Researcher: The binder covers the N-terminal tail, a nearby loop and a stretch of strand on a ChsH2 C-terminal OB-fold domain-containing protein from Chloroflexota.

The target is: MTIKKIVSVDPSRFKLNEVNPDEFKLIGYTCNECDIFIFGPATNCQKCTNADVTPVDFSGDATLHSYTLIKVAPAGWIGATPYILAEAELSEGPHVLAEIIGVDFDDLSVGIPLKIAYVIHDSDKVATAVYKWQVSK

The starting antibody Fv, numbered sequentially along each chain, is: VH: QVQLQQSGGGSVKPGGSLKLSCSASGFDVKNYWMSWVRQTPEKRLEWVASMDQSGTEYYPDTVKGRFTISRDTVKNIVYLQMSSLRSEDTAMYYCVRSSTDGVYWGQGTTVTVSS VL: DVLLTQTPLSLPVSLGEQASISCRSSQSLLDSDGDNWLEWYLQKPGQSPKLLIYKASNRFSGVPDRFSGSGSGTDFTLKISRVEAEDLGIYYCFQNEHRPWTFGGGTKLEIK

Modelled complex:
Amino acid sequence: MTIKKIVSVDPSRFKLNEVNPDEFKLIGYTCNECDIFIFGPATNCQKCTNADVTPVDFSGDATLHSYTLIKVAPAGWIGATPYILAEAELSEGPHVLAEIIGVDFDDLSVGIPLKIAYVIHDSDKVATAVYKWQVSK
Amino acid sequence: QVQLQQSGGGSVKPGGSLKLSCSASGFDVKNYWMSWVRQTPEKRLEWVASMDQSGTEYYPDTVKGRFTISRDTVKNIVYLQMSSLRSEDTAMYYCVRSSTDGVYWGQGTTVTVSS
Amino acid sequence: DVLLTQTPLSLPVSLGEQASISCRSSQSLLDSDGDNWLEWYLQKPGQSPKLLIYKASNRFSGVPDRFSGSGSGTDFTLKISRVEAEDLGIYYCFQNEHRPWTFGGGTKLEIK
Repeated sequence: MTIKKIVSVDPSRFKLNEVNPDEFKLIGYTCNECDIFIFGPATNCQKCTNADVTPVDFSGDATLHSYTLIKVAPAGWIGATPYILAEAELSEGPHVLAEIIGVDFDDLSVGIPLKIAYVIHDSDKVATAVYKWQVSK
Repeated sequence: QVQLQQSGGGSVKPGGSLKLSCSASGFDVKNYWMSWVRQTPEKRLEWVASMDQSGTEYYPDTVKGRFTISRDTVKNIVYLQMSSLRSEDTAMYYCVRSSTDGVYWGQGTTVTVSS
Repeated sequence: DVLLTQTPLSLPVSLGEQASISCRSSQSLLDSDGDNWLEWYLQKPGQSPKLLIYKASNRFSGVPDRFSGSGSGTDFTLKISRVEAEDLGIYYCFQNEHRPWTFGGGTKLEIK
């Protein structure tokens, strides 16, 4: 029973390590001029427009900024309904929207600590790693 | 070296429960797809459970709702919790580690379900 | 569910002969990348199954080159160019393109 190679749902935002899943990372850039962080792909700083940006791996630590319960999924959603959509603020600053798993909606409150996690959606075509939020312990 | 050491088999009556264990060494179970495959007395092979690296569980309809795969990544053990056992669940149960280019099987654990 | 049909069910051979085992799938096992998700396993008496071939034609590490897999889509063949005593046992094909993942019924390779 060999398995399919795992691919990132979005390689420009979520970097995989094929051997060690602890090295799956949210990624982006830092501006060398104004020291802000940018989630995902960037050629220039969003604040100062300078092109001097450097690739960075994010820690995966965040806090819950806002959340909502989605009862009717948009087209293309792979997963159960209802699900909880969370806006998390990374410790580095950028906000990242993803499903939060492993917690009941009524147990959430703004400001709780989160850590990046992932699930693997295995279809007939590919095995895809999708980043998710979990409550930190 | 990769080793899969299985335990927890035995005989039970229909409706009973058993928990099988698969102790892994030489690798971390969190980094691999782990599966359970059973072989009937007639020598037929049947896939019964998998867990991927993220902890997502997969089952065929024949055991769904009765069997649960789980793992302890600290002790490096994979489990199969079997409930509501039937005579057709009588088999040799194998723990299996999968990668993109390789597969390793444990030694097997016998489960017998009879009146 | 994908049905894998192996033929023959029993294959008596003399040592040194060629053996050929067929596996036919009720659905195509070819993915969009051109890979066929069919595997061959050998279970020797008293042992666990062991992987021989993955993706229809790739030999697993340590498998002798007298074993070869071929085929695509729905029709697959395992060939053993010169059967040795250590090759005796039950051969299974397996598919993992479509869930639930399924095995063939097995082919017993035995001495004539």

Modeller: The structures are computed, and every binding effect is predicted from those modelled interfaces rather than measured. Both antibody chains cradle target Met1 and Thr2, while heavy-chain loops reach target Pro21, Asp22 and Ile120. Each variant is compared with the parent, the best design so far.

Researcher: Would heavy-chain N31V and G102Q with light-chain E39M be expected to raise or lower binding?

Modeller: Lower it sharply, most likely. Light-chain Glu39 hydrogen-bonds to target Met1 and Thr2, which methionine cannot replicate. That may be the cost, but the variant has no reliable pose to confirm it.

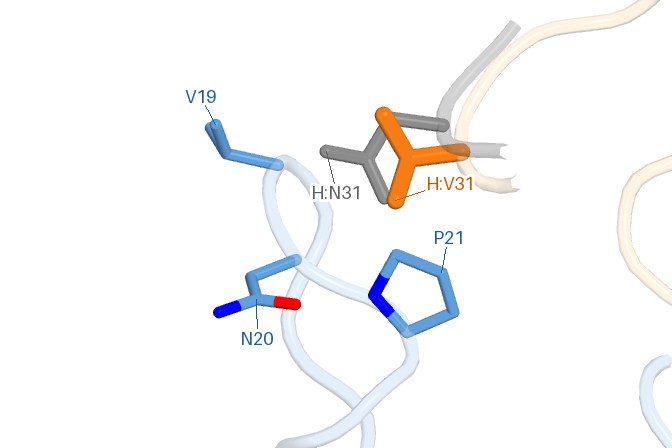
Heavy-chain N31V overlaid on the parent's pose near target Val19, Asn20 and Pro21, with the old side chain gray, the new orange and the target blue. Throughout, dashed lines are the polar contacts of just the one model drawn; the text follows the consensus of the predictions, so the two can differ.

Researcher: What would you expect from heavy-chain S35F, S54I and G102L?

Modeller: Expect weaker binding. Heavy-chain Ser35 lies against target Met1, where phenylalanine may not fit, and isoleucine lacks the hydroxyl with which heavy-chain Ser54 bonds to target Ile120's backbone. The new contacts are uncertain.

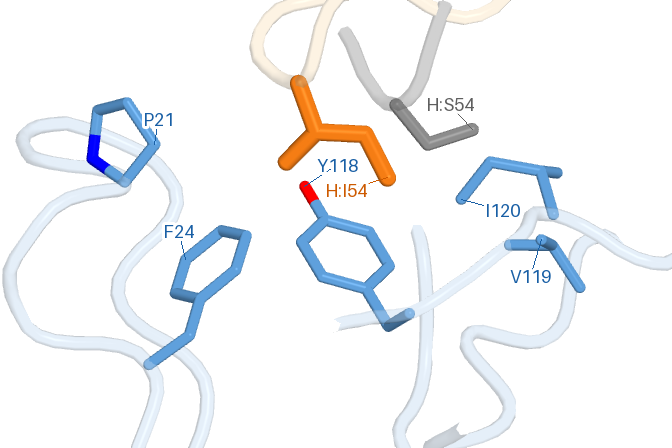
Heavy-chain S54I beside target Tyr118, Val119 and Ile120.

Researcher: Verdict on heavy-chain S54R, T56Y and V103L?

Modeller: Predicted to be detrimental. The first two enlarge side chains beside target Val119 and Ile120, the third beside target Met1 and Thr2. Crowding is plausible, though no dependable pose emerges.

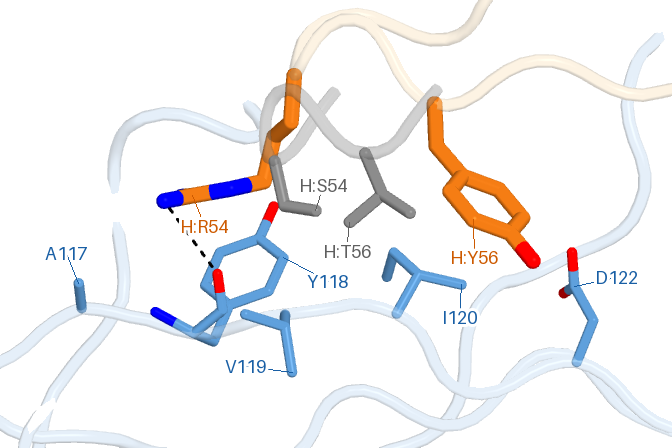
Heavy-chain S54R and T56Y near target Tyr118, Val119 and Ile120.

Researcher: Should heavy-chain K30I with light-chain N96Y and E97K raise or lower binding?

Modeller: Lower it, the prediction says. The swaps remove heavy-chain Lys30, which forms a salt bridge with target Asp22, and light-chain Asn96, which bonds to target Thr2's backbone. Either could matter, and what replaces those contacts is unclear.

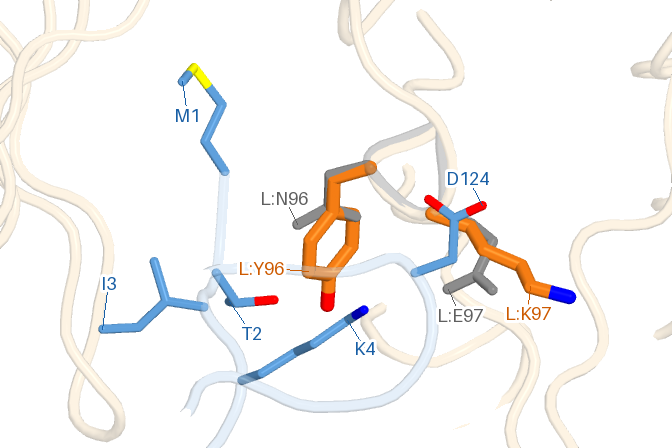
Light-chain N96Y and E97K overlaid on the parent's pose near target Thr2, Lys4 and Asp124.

Researcher: What would heavy-chain T100I, D101S and G102W do?

Modeller: Expect weaker binding. The original CDR-H3 residues only graze the target's tail, and the variant cannot be placed confidently, so the contacts don't explain this.

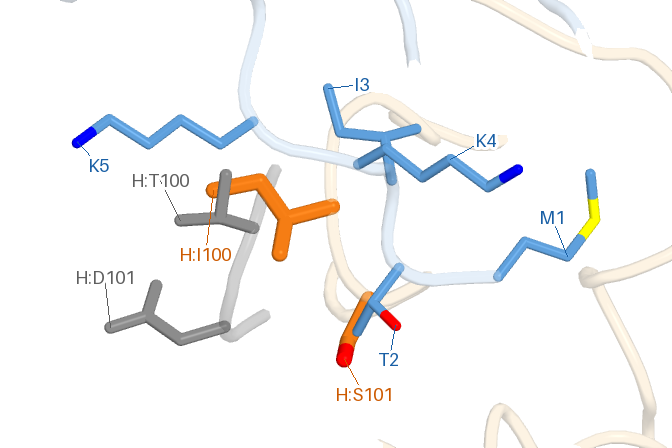
Heavy-chain T100I and D101S overlaid on the parent's pose along target Met1 to Lys5.

Researcher: Verdict on heavy-chain S54F alone?

Modeller: Detrimental, by prediction. Serine rests against target Tyr118 and Val119 and bonds to Ile120's backbone. Phenylalanine's placement is unresolved, but this spot seems to suit a small polar residue, consistent with the isoleucine and arginine variants.

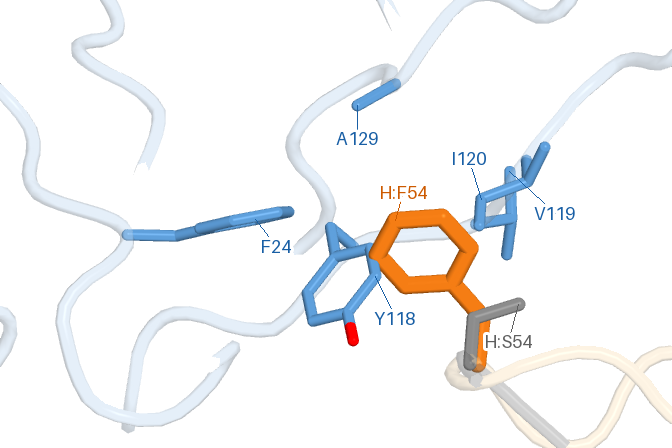
Heavy-chain S54F overlaid on the parent's pose near target Tyr118, Val119 and Ile120.

Researcher: Would heavy-chain D28T, N31Y and Q53W raise or lower binding?

Modeller: Raise it, as modelled, so this becomes the parent. Heavy-chain Gln53 met only target Ile120, whereas tryptophan's broad ring spans Ile3, Lys4, Ile6, Ile120, Asp122 and Ala127. Heavy-chain Asn31 lay against target Pro21, while tyrosine reaches Asp22, Phe24 and Tyr118. Heavy-chain Thr28 hydrogen-bonds to target Asp22, where aspartate had no lasting contact. Heavy-chain Lys30 trades its salt bridge for a hydrogen bond to target Gln134. Covering more hydrophobic surface probably helps, but no swap can be credited alone.

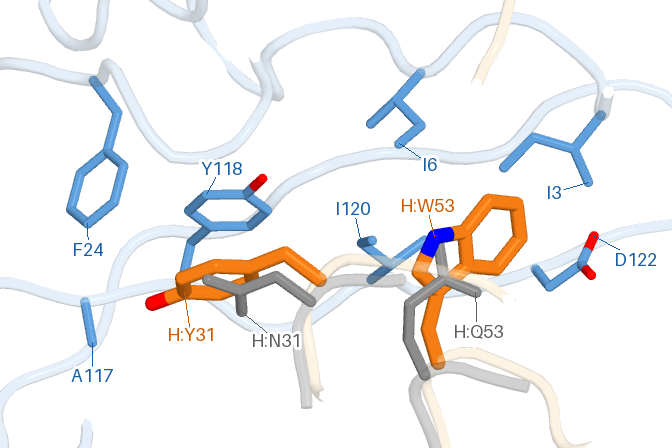
Heavy-chain Q53W and N31Y, with the old binder overlaid on the new pose, near target Ile3, Phe24, Tyr118 and Ile120.

Researcher: What would you expect from heavy-chain W53Y and T100E with light-chain W37Y?

Modeller: Expect much weaker binding. Both tryptophans press against target Ile3 and Lys4, and smaller, more polar tyrosines may cover them poorly. Without a trustworthy pose, I can't say whether the glutamate keeps threonine's contact with target Lys5.

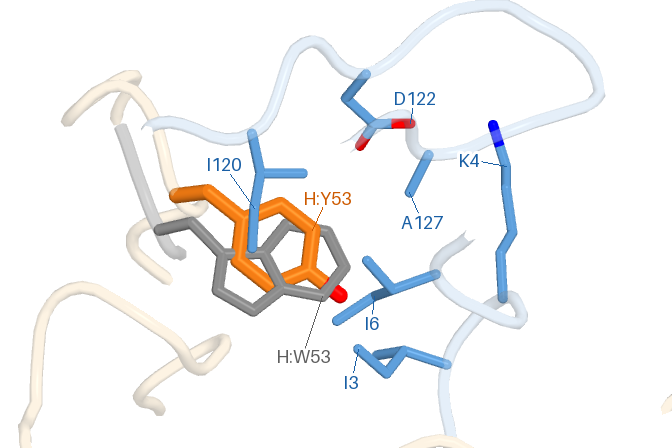
Heavy-chain W53Y among target Ile3, Ile6, Ile120 and Ala127.

Researcher: Verdict on heavy-chain D101Y?

Modeller: Strongly beneficial in the prediction, and it carries forward. Aspartate touched target Val19, while tyrosine lies against Glu18. Removing a negative charge near that glutamate while adding a ring may explain the gain. Heavy-chain Tyr31 and Thr100 also gain hydrogen bonds to the backbones of target Tyr118 and Lys4, respectively.

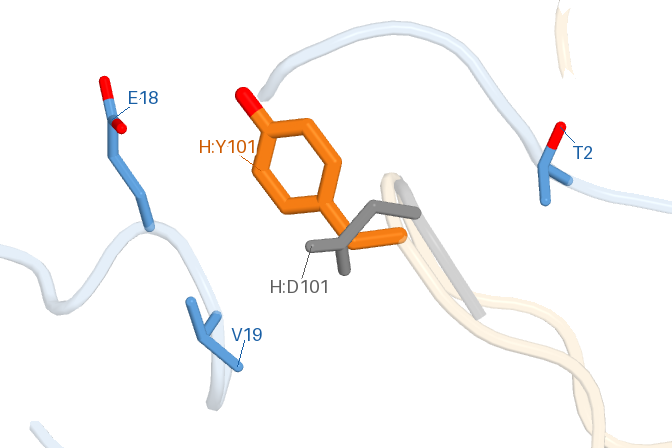
Heavy-chain D101Y near target Thr2, Glu18 and Val19.

Researcher: Would heavy-chain Y32N and W33F with light-chain N96I raise or lower binding?

Modeller: The predicted drop is large. Heavy-chain Tyr32 covers target Pro21 and bonds to Asp22, but the shorter asparagine hardly reaches either. Light-chain Ile96 touches target Thr2 without asparagine's hydrogen bond. Heavy-chain Phe33 keeps the contact with target Ile3, so the other swaps look more suspect.

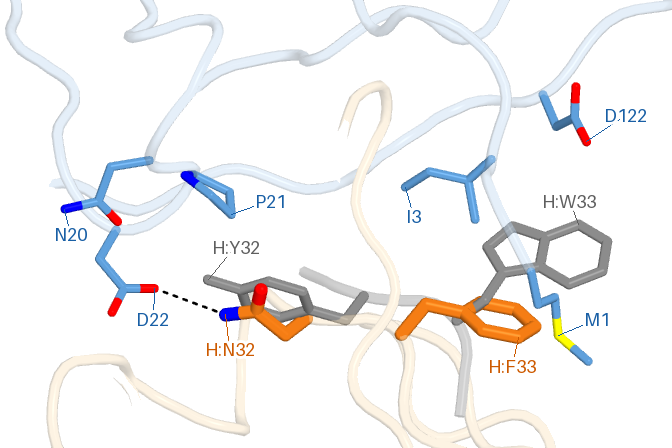
Heavy-chain Y32N and W33F near target Ile3, Pro21 and Asp22.

Researcher: What would happen with heavy-chain Y31I plus light-chain S32V and N96S?

Modeller: Expect far weaker binding. Heavy-chain Ile31 loses target Phe24 and the bond to Tyr118's backbone. Light-chain Ser96 no longer bonds to target Thr2, and light-chain Val32 loses a faint contact with target Lys125. Reach and hydrogen bonding both appear to matter.

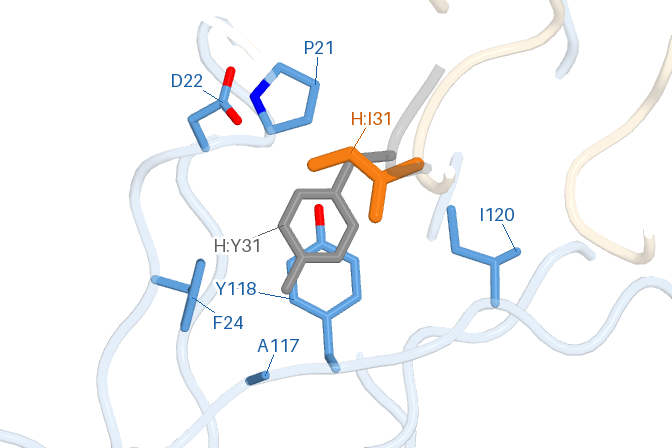
Heavy-chain Y31I near target Pro21, Phe24 and Tyr118.

Researcher: Verdict on heavy-chain Y101D with light-chain D33H and Y54W?

Modeller: Predicted to be strongly detrimental. This undoes the favorable tyrosine against target Glu18, probably part of the cost. Light-chain Tyr54 sits against target Thr2, while light-chain Asp33 has no stable contact. Their replacements cannot be placed reliably.

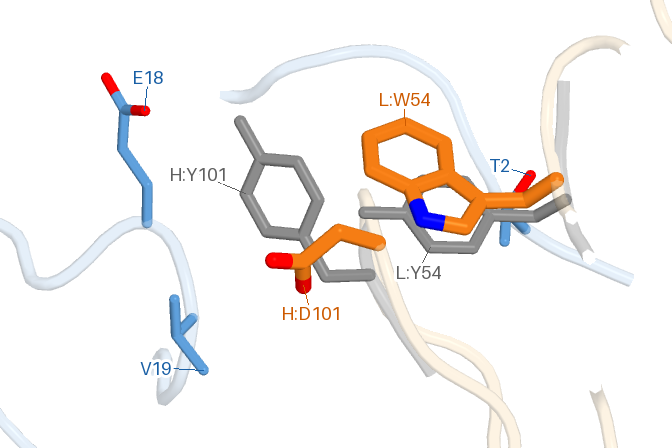
Heavy-chain Y101D and light-chain Y54W near target Thr2, Glu18 and Val19.

Researcher: Should heavy-chain Y31F, Y32F and S50F raise or lower binding?

Modeller: Lower it greatly, as computed. Phenylalanines lack the hydroxyls that bond to target Tyr118 and Asp22, and a ring replacing heavy-chain Ser50 might crowd target Met1. The pose is too uncertain to separate these explanations.

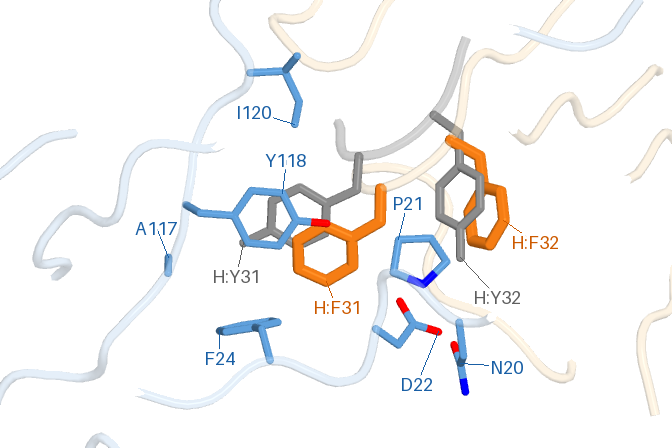
Heavy-chain Y31F and Y32F near target Pro21, Asp22 and Tyr118.

Researcher: What would you expect from heavy-chain G102S with light-chain F60A and W101Y?

Modeller: Expect stronger binding, probably, and this becomes the parent. The contacts don't show why. Heavy-chain Ser102 skims target Thr2 as glycine did, light-chain position 60 has no steady contact either way, and light-chain Tyr101 touches target Met1 less than tryptophan did.

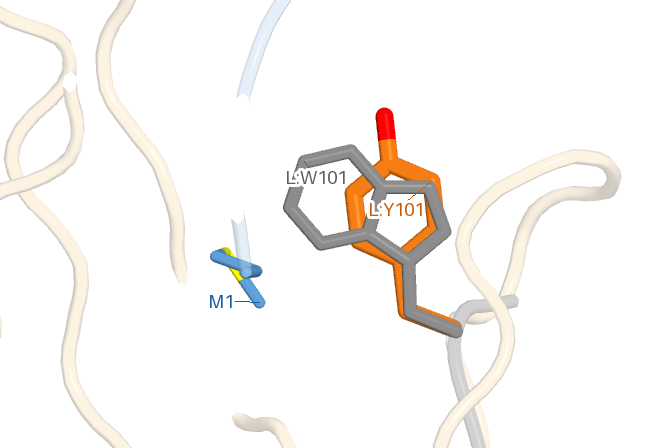
Light-chain W101Y beside target Met1.

Researcher: Verdict on heavy-chain Y31N, W53Q and T100V?

Modeller: Strongly detrimental, as modelled. Glutamine retains only target Ile120 from tryptophan's broad patch. Asparagine bonds to target Asp22 but gives up Phe24 and the bond to Tyr118. Valine still meets target Lys5 but lacks threonine's hydroxyl for Lys4's backbone. These losses probably add up.

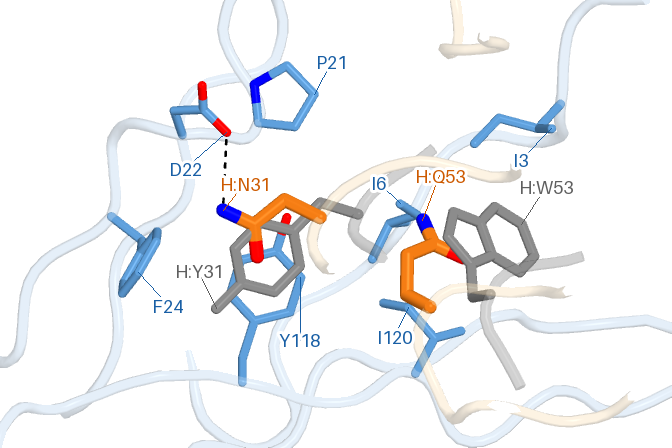
Heavy-chain Y31N and W53Q near target Ile3, Asp22, Phe24 and Ile120.

Researcher: Which design comes out best?

Modeller: The one carrying heavy-chain D28T, N31Y, Q53W, D101Y and G102S with light-chain F60A and W101Y. It has a confidently modelled interface and is predicted to bind far better than the start.

Its sequence is: VH: QVQLQQSGGGSVKPGGSLKLSCSASGFTVKYYWMSWVRQTPEKRLEWVASMDWSGTEYYPDTVKGRFTISRDTVKNIVYLQMSSLRSEDTAMYYCVRSSTYSVYWGQGTTVTVSS VL: DVLLTQTPLSLPVSLGEQASISCRSSQSLLDSDGDNWLEWYLQKPGQSPKLLIYKASNRASGVPDRFSGSGSGTDFTLKISRVEAEDLGIYYCFQNEHRPYTFGGGTKLEIK

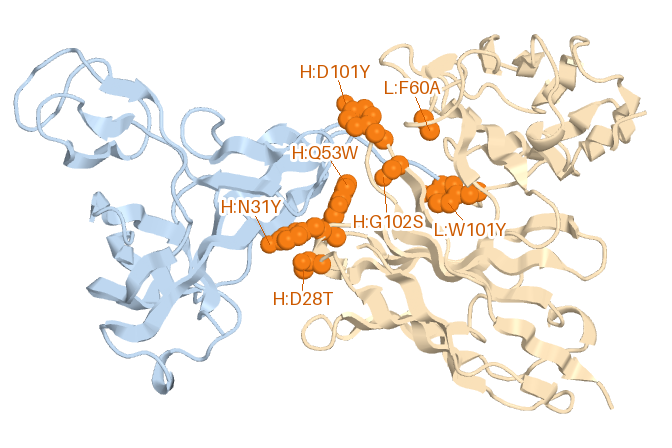
The final complex, with the target pale blue, the binder pale orange and side chains that differ from the start as orange spheres.

Researcher: What does this target want from a binder?

Modeller: The predictions favor a snug site for the target's tail. Heavy-chain Trp47 and Val103 and light-chain Phe94 supply hydrophobic packing around target Met1, while light-chain Glu39, Tyr41 and Asn96 and heavy-chain Ser98, Ser99 and Thr100 hydrogen-bond to the tail's backbone.

Beyond that, they favor large heavy-chain aromatics: Trp53 across target Ile3, Ile6 and Ile120, Tyr31 and Tyr32 offering rings and hydroxyls around target Pro21, Asp22 and Tyr118, and Tyr101 rather than an acid beside target Glu18.

They disfavor shrinking those aromatics, stripping hydrogen-bonding groups, or adding bulk at heavy-chain Ser54. Only heavy-chain positions 54 and 101 have single-swap evidence, so the rest is inferred from contacts and grouped swaps.